# Designing an antibody Fv against a bacterial DUF6915 family protein

Target, a bacterial DUF6915 family protein (residues unprefixed): MHTFKHAVSSAKRFGGNPQDYQEIHNWFDASKEFFADFRHRALRHHSQGIFEAERIFGITIINSEGKDVPVRYIGEQHVREDCGGFIPTVSDWLRHIRREHWMSKGYEL

Starting Fv (heavy chain H:, light chain L:, each numbered sequentially): VH: EVQLQESGTELVKPGASVKISCKASGYTYTKDLVHWVKQRPEQGLEWIGYINRETGETKYNEKFKVKATLTADQSSSTAYMQLNSLTSEDSAVYFCKRAVIGYGNLEYWGQGTTLTVSS VL: DIELTQSPSSLSASLGGKVTITCKASQDIDNYLGWYQHKPGKGPRLLIHYASLLAPGIPSRFRGSGSGRDYSFSISNLEGGDIATYYCLQTEDGGTFGGGTKLEIK

In silico complex, binder last:
């Protein structure tokens, strides 16, 4: 989903204007600069990415209606809209990663 | 450092109008809401309304819808409240508050404007 | 318009004690409620936002809670600097202040 469509969706849900939410949605999809396909979402589309959004933007933001909207709810909305209604963990994204010999240096047992 | 400078002390006669200002300095945000709040000792705090400084959109407490007019000047980082048809009930301290849109804990208060309406 | 009924209108308490103030809304305000401290000669000070979140620099002895229509605010380990009037403010629809609570410390 395009970031502006996420921002419009946030405004419908929480009030205010799409521009109030645009920077948060841009942040979730900024990894598109590294990957041309859906795999870029493994970098930020998960529960840890939502917590990182709180660290970057604050626990809440004030929208153009003066409401103090939780950033977690905005992040959950973005991730659910892109991930079929689910919020994966980092482990969910890594679950099927194929083990390669270089991955486990320092973790041999 | 962000500072909000309000008009200070205003002494006016009944029936007149007054325009109170709220100017920010040290402030780089272009998207904010400017709220206005009335304070009288026995009545506490009353919310008057806000203006979105970027869009000019306003929202008023119904009690103040006729009494107050909110405007803003984007180029000077200044917001205004005009109070019309002044009576002794309008004698109060008036605060401006700026709330930065997109930041949940960034709000700033002016020092207050003391308005005295007397003959 | 949304009304806020704040109780009590005044409190008297001892240093080191605890006080609790309540704020009841005329309708569900979905945690869009803040708590403010106001001292004479100064602008109001935000203590709690989104019903329960501490504003920056506010010590954890200030606490907010509640949901829906019913909200609570407390101050623990009262200090002389806590002498003030306290207000709730809803921002679900425009804004509305509660009637205020004047706190005195014996």
């Amino acid at each position: 989903m395009h970031t502006f469509k996420h921002a419009v969706s946030s405004a419908k849900r929480f009030g205010g204007n799409p521009q109030d939410y645009q920077e948060i949605h841009n942040w979730f999809d900024a990894s598109k600069e590294f990957f041309a396909d859906f795999r870029h979402r493994a970098l930020r589309h998960h529960s840890q990415g939502i917590f990182e959004a709180e660290r970057i933007f604050g626990i809440t933001i004030i929208n153009s209606e003066g409401k103090d909207v939780p950033v977690r709810y905005i992040g959950e909305q973005h991730v659910r809209e892109d991930c079929g209604g689910f919020i994966p963990t980092v482990s969910d994204w890594l679950r099927h990663i194929r083990r390669e010999h270089w991955m486990s240096k320092g973790y041999e047992l | 450092e962000v500072q909000l400078q309000e008009s200070g002390t205003e002494l006016v006669k009944p029936g007149a109008s007054v325009k109170i200002s709220c100017k920010a300095s040290g402030y780089t945000y272009t998207k904010d809401l400017v709220h206005w709040v009335k304070q009288r000792p026995e009545q506490g705090l009353e919310w008057i309304g806000y203006i979105n400084r970027e869009t000019g959109e306003t929202k008023y407490n119904e009690k103040f819808k006729v009494k107050a007019t909110l405007t803003a000047d984007q180029s000077s980082s200044t917001a205004y409240m005009q109070l019309n048809s002044l009576t002794s009930e309008d004698s109060a301290v008036y605060f401006c508050k700026r709330a930065v849109i997109g930041y949940g804990n960034l709000e700033y208060w002016g020092q207050g404007t003391t308005l005295t309406v007397s003959s | 318009d949304i009304e806020l009924t704040q109780s009590p209108s005044s409190l008297s308490a001892s240093l080191g004690g605890k006080v609790t103030i309540t704020c009841k809304a005329s309708q569900d305000i979905d945690n869009y409620l803040g708590w403010y401290q106001h001292k004479p000669g100064k602008g109001p000070r935000l203590l709690i936002h989104y019903a329960s979140l501490l504003a920056p620099g506010i010590p954890s002895r200030f606490r907010g809670s509640g949901s829906g229509r019913d909200y609570s605010f407390s101050i623990s380990n009262l200090e002389g600097g806590d002498i003030a009037t306290y207000y709730c403010l809803q921002t679900e629809d425009g804004g509305t202040f509660g009637g205020g609570t004047k706190l005195e410390i014996k």

Every structure and effect below comes from comparing computed models of the interface, and nothing is measured.

## H:K31T

Q: H:K31, in CDR-H1, makes no lasting contact with the target. What is the predicted impact of H:K31T on binding strength?

A: Predicted binding strength decreases sharply, so the starting design remains our template. The mutant cannot be placed reliably on the target, and the contacts do not explain why.

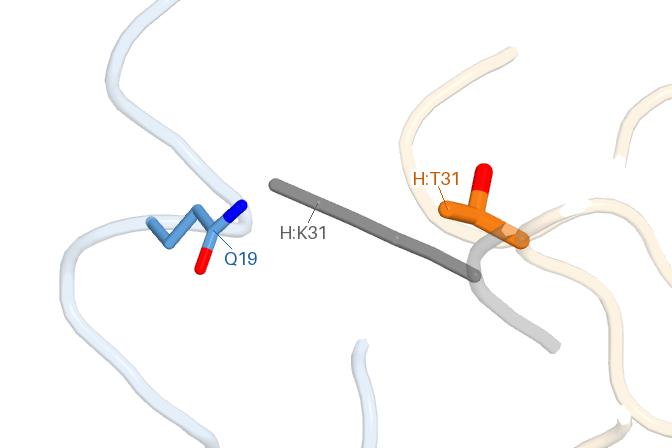
H:K31T near target Q19, with the old side chain gray, the new one orange and the target blue. Throughout, dashed lines are the polar contacts of just the one model drawn; some don't hold up in repeat predictions, and the text doesn't count them.

## H:G104Y

Q: H:G104, in CDR-H3, hydrogen-bonds to T60, backbone to backbone. Is the H:G104Y mutant predicted to be the better binder?

A: No, it is predicted worse, and glycine stays. The tyrosine finds no steady partner and the backbone bond disappears, although H:N105 gains a hydrogen bond to T60. The loop may need glycine's flexibility here.

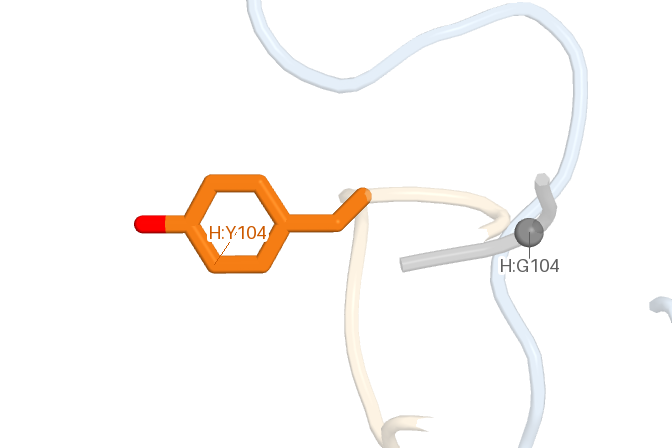
H:G104Y, with the old binder laid onto the new pose and no target residue close enough to draw.

## H:L106K

Q: H:L106, also in CDR-H3, has no consistent partner on the target. Could H:L106K weaken the interaction?

A: Unlikely; it is predicted to strengthen it, and this mutant becomes the template. The lysine only grazes I62, but neighbouring H:N105 now rests against that residue. The benefit may be indirect, through how the loop settles.

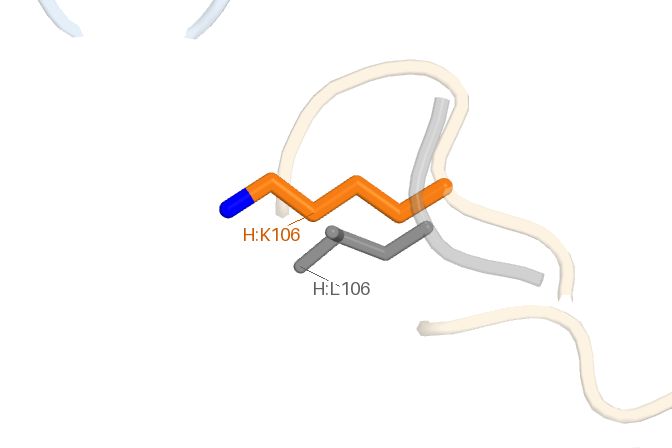
H:L106K, with no target residue near enough to show.

## H:I101L and L:Y32W

Q: H:I101 in CDR-H3 lies against D20, N63 and S64, and L:Y32 in CDR-L1 against K67 and D68. Suppose H:I101L and L:Y32W were present. Would the Fv become a poorer binder?

A: Yes, a poorer one in the prediction, so neither is kept. The leucine trades D20 for I62, and the tryptophan trades D68 for V69. L:L53 also reaches P70, and L:E92 adds a backbone hydrogen bond with K67. The original shapes may fit better, but we cannot assign the loss to either mutation.

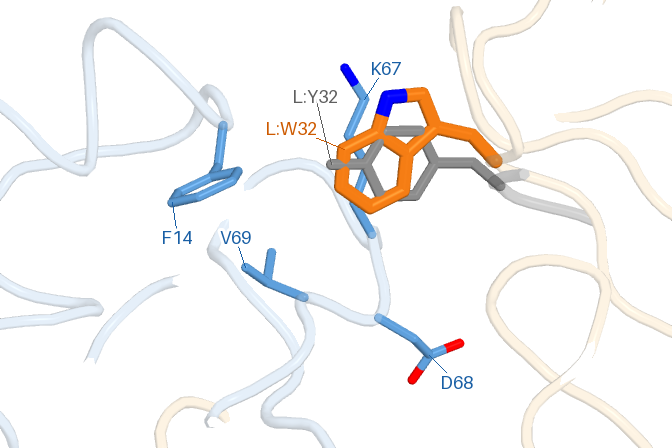
L:Y32W with target F14, K67, D68 and V69.

## H:I101A and H:G104D

Q: In this template, H:I101 still meets D20, N63 and S64, while the H:G104 backbone bonds to that of F57. How do H:I101A and H:G104D together affect predicted binding strength?

A: It falls steeply, and both are dropped. No reliable pose emerges. Alanine plausibly removes useful packing, while aspartate may restrict the loop and bring negative charge toward D20, but their effects cannot be separated.

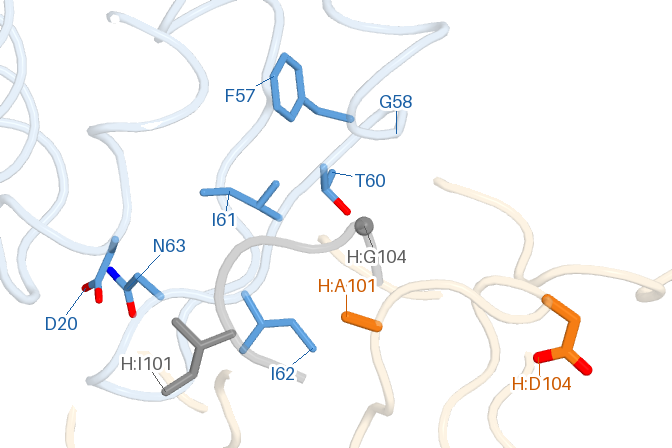
H:I101A and H:G104D laid onto the earlier design's pose, with target residues including D20, F57, T60 and I62.

## L:T91L

Q: L:T91, in CDR-L3, just brushes E65, G66 and K67. Is the L:T91L mutant predicted to bind better?

A: No, it is predicted worse, and threonine stays. Leucine brushes only G66 and K67, and H:L33 loses its packing against S64. The extra bulk may shift how the Fv meets this target loop.

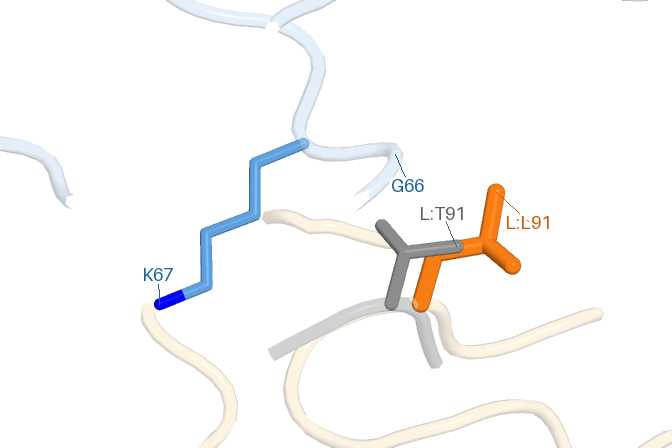
L:T91L beside target G66 and K67.

## H:E107R

Q: H:E107, in CDR-H3, holds no stable contact with the target. Could H:E107R weaken the interaction?

A: Unlikely; the modelled interaction strengthens, and the mutation joins H:L106K in the template. Arginine lies against I62 and forms a salt bridge with D68. H:N105 exchanges its I62 packing for a hydrogen bond to T60, while H:Y50 leaves E65 and H:G104 loses its bond to F57. A long side chain with a positive tip suits a hydrophobic residue beside an acid, which probably outweighs those losses.

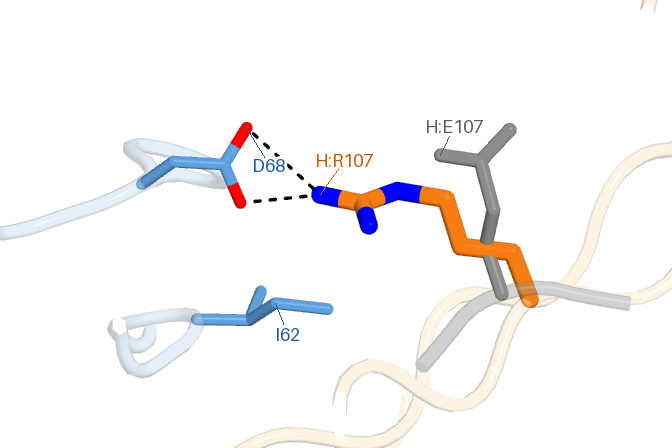
H:E107R with target I62 and D68.

## H:N52F

Q: H:N52, in CDR-H2, makes only glancing contact with S64. Suppose H:N52F were present. Would the Fv bind more poorly?

A: Yes, it is expected to, and the template is unchanged. Phenylalanine does press against S64, but a small polar serine probably offers little reward for a large hydrophobic ring.

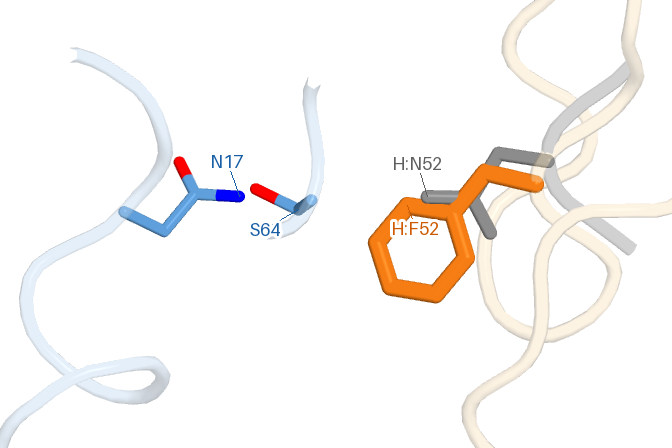
H:N52F near target N17 and S64.

## H:R107A and L:Y50F

Q: H:R107 engages I62 and D68, while L:Y50 in CDR-L2 rests on P70 and Y73. What do H:R107A and L:Y50F do to binding strength?

A: Computed binding strength decreases greatly, and neither is kept. Phenylalanine retains both partners, but alanine loses the salt bridge and scarcely reaches I62. H:Y103 loses E23 and F57, and H:N105 its bond to T60. In exchange, H:Y50 meets E65, H:I101 meets D20 and H:G104 bonds to T60. Losing arginine looks the likelier cause, though the missing tyrosine hydroxyl could contribute.

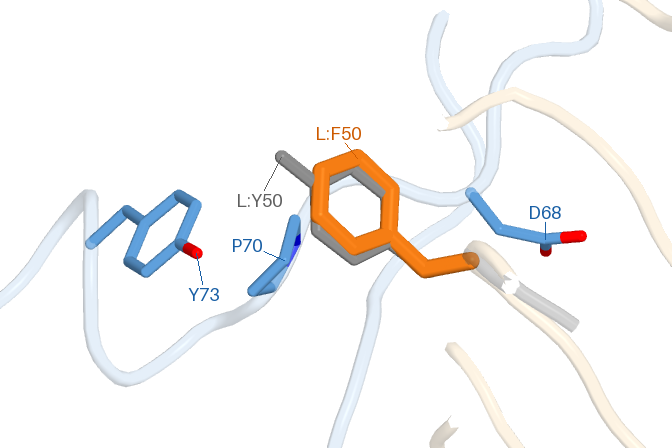
L:Y50F with target D68, P70 and Y73.

## H:N105S

Q: H:N105, in CDR-H3, hydrogen-bonds to T60. Is the H:N105S mutant predicted to be the better binder?

A: No, it is predicted worse, so asparagine stays. Serine also bonds to T60, and the contacts alone do not explain the loss. Perhaps the longer amide offers better geometry.

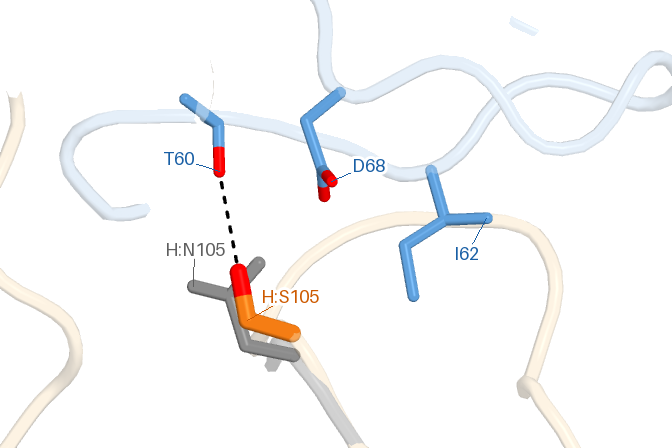
H:N105S with target T60, I62 and D68.

## H:N105T

Q: Consider the same asparagine and its bond to T60. Could H:N105T weaken the interaction?

A: Yes, it is predicted to weaken it, and we keep the template. Threonine hardly touches T60 and makes no bond to it. Together with serine, this suggests that a short hydroxyl side chain cannot match asparagine's reach and shape.

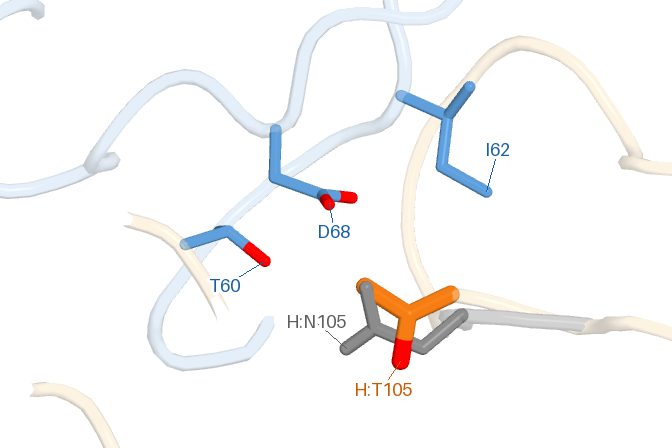
H:N105T with target T60, I62 and D68.

## H:N52I and L:L53I

Q: H:N52 skims S64, and L:L53 in CDR-L2 sits against I59. Suppose H:N52I and L:L53I were present. Would this be a poorer binder?

A: Yes, a poorer one as modelled, and both are set aside. H:I52 packs against S64, and L:I53 keeps I59. As with H:N52F, a hydrophobic group may be ill suited beside S64, though the altered branching at L:53 could also cost something.

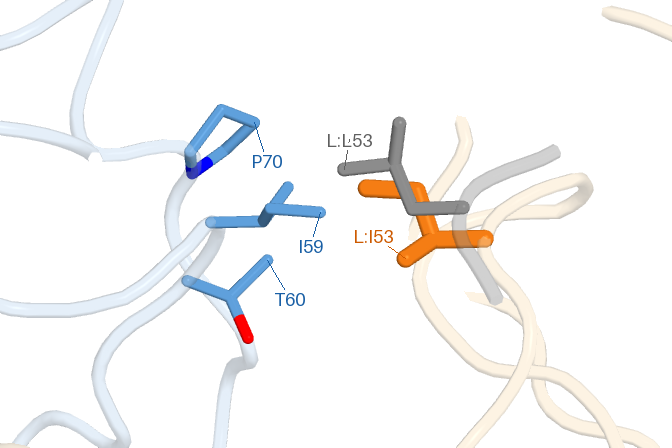
L:L53I with target I59, T60 and P70.

## H:A99E and L:D30K

Q: H:A99, in CDR-H3, rests against I62, while L:D30 in CDR-L1 has no regular target contact. What is the impact of H:A99E and L:D30K on binding strength?

A: Predicted binding strength increases, and both enter the template. Glutamate still packs against I62 and lysine remains unengaged, so the contacts do not explain the gain. Longer-range electrostatics or loop positioning may contribute, and neither mutation can take the credit alone.

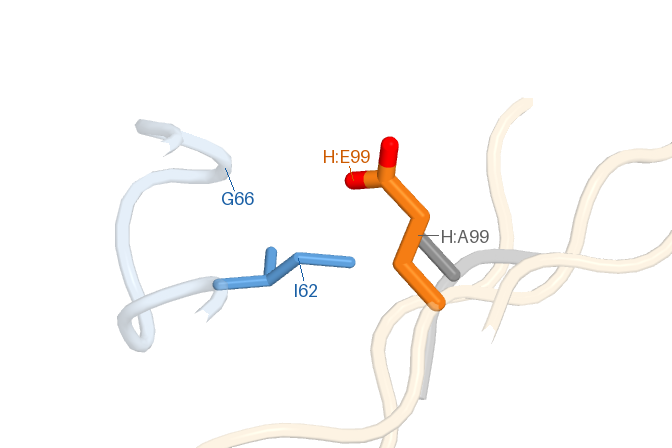
H:A99E with target I62 and G66.

## H:I101L and L:Y32W on the current template

Q: H:I101 contacts D20, N63 and S64, while L:Y32 now rests only on K67. Is the mutant with H:I101L and L:Y32W predicted to bind better in this setting?

A: No, it is again predicted worse, and the template stands. Tryptophan spreads across F14, K67, V69 and P70, but leucine retains only S64. Wider aromatic contact may fail to repay the loss of isoleucine's fit, though neither mutation is tested alone.

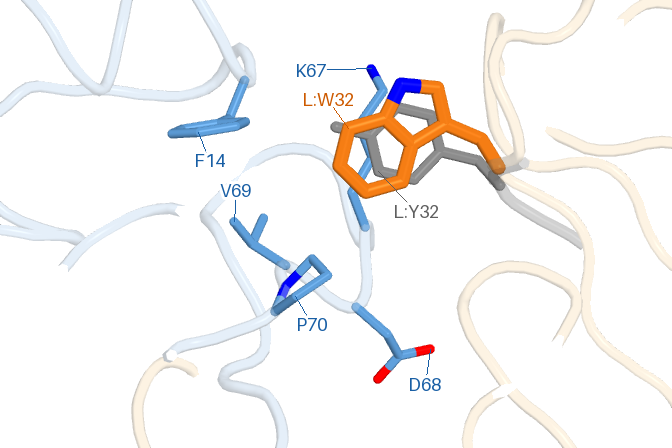
L:Y32W with target F14, K67, D68, V69 and P70.

## L:Y32E and L:T91A

Q: L:Y32 leans on K67, and L:T91 lightly touches E65, G66 and K67. Could L:Y32E with L:T91A weaken the interaction?

A: Unlikely; it is predicted to stay similar, and the template is retained. Alanine keeps the same light contacts. Glutamate packs against K67 and D68 and hydrogen-bonds to the D68 backbone, but sits near that residue's negative charge. Elsewhere, L:H49 leaves T60 and bonds to D68, L:Y50 trades Y73 for T60, and H:L33 gains E65. Gains and costs may roughly cancel.

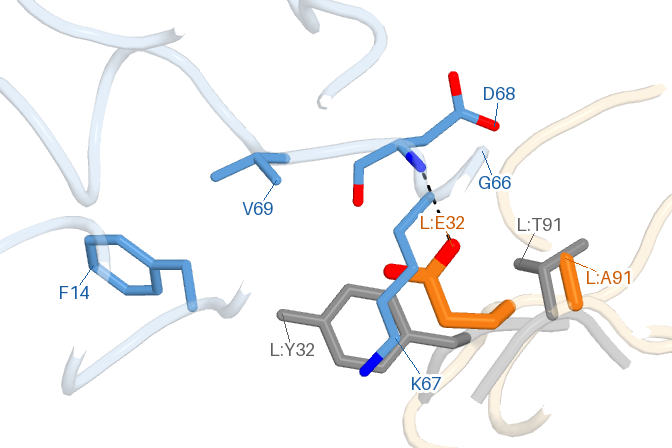
L:Y32E and L:T91A with target F14, G66, K67, D68 and V69.

## What this target wants

The best design carries H:A99E, H:L106K, H:E107R and L:D30K. Its interface is confidently modelled, and it is predicted to bind far better than the starting Fv.

Its sequence: VH: EVQLQESGTELVKPGASVKISCKASGYTYTKDLVHWVKQRPEQGLEWIGYINRETGETKYNEKFKVKATLTADQSSSTAYMQLNSLTSEDSAVYFCKREVIGYGNKRYWGQGTTLTVSS VL: DIELTQSPSSLSASLGGKVTITCKASQDIKNYLGWYQHKPGKGPRLLIHYASLLAPGIPSRFRGSGSGRDYSFSISNLEGGDIATYYCLQTEDGGTFGGGTKLEIK

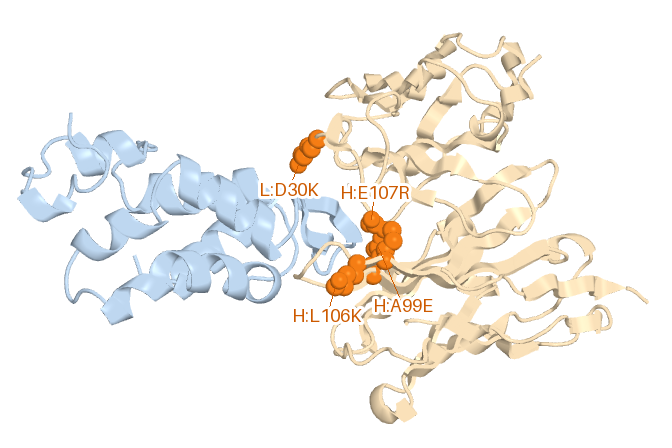
The whole final complex, with the target pale blue, the binder pale orange and side chains that differ from the start as orange spheres.

The predictions favor a CDR-H3 that follows the target strand from T60 to N63. H:G102 and H:G104 make backbone bonds to I62 and F57, H:I101 packs against D20, N63 and S64, and H:Y103 rests on F57. T60 prefers the amide of H:N105 to serine or threonine. A long, positive side chain at H:107 serves both I62 and D68. Lysine is favored over leucine at H:106, and H:E99 and L:K30 are favored as a pair.

Around this core, H:L33 and H:Y50 cover S64 and E65. The light chain supplies hydrophobic packing, with L:L53 on I59 and P70 and L:Y50 on P70 and Y73. Framework residue L:H49 hydrogen-bonds to T60, while L:Y32 and the acidic L:E92 hold K67.

The predictions argue against large hydrophobic groups at H:52 and L:91, replacing H:G104, and threonine at H:31. Every pair that replaces H:I101 or H:R107 also fares worse, so those side chains are best retained.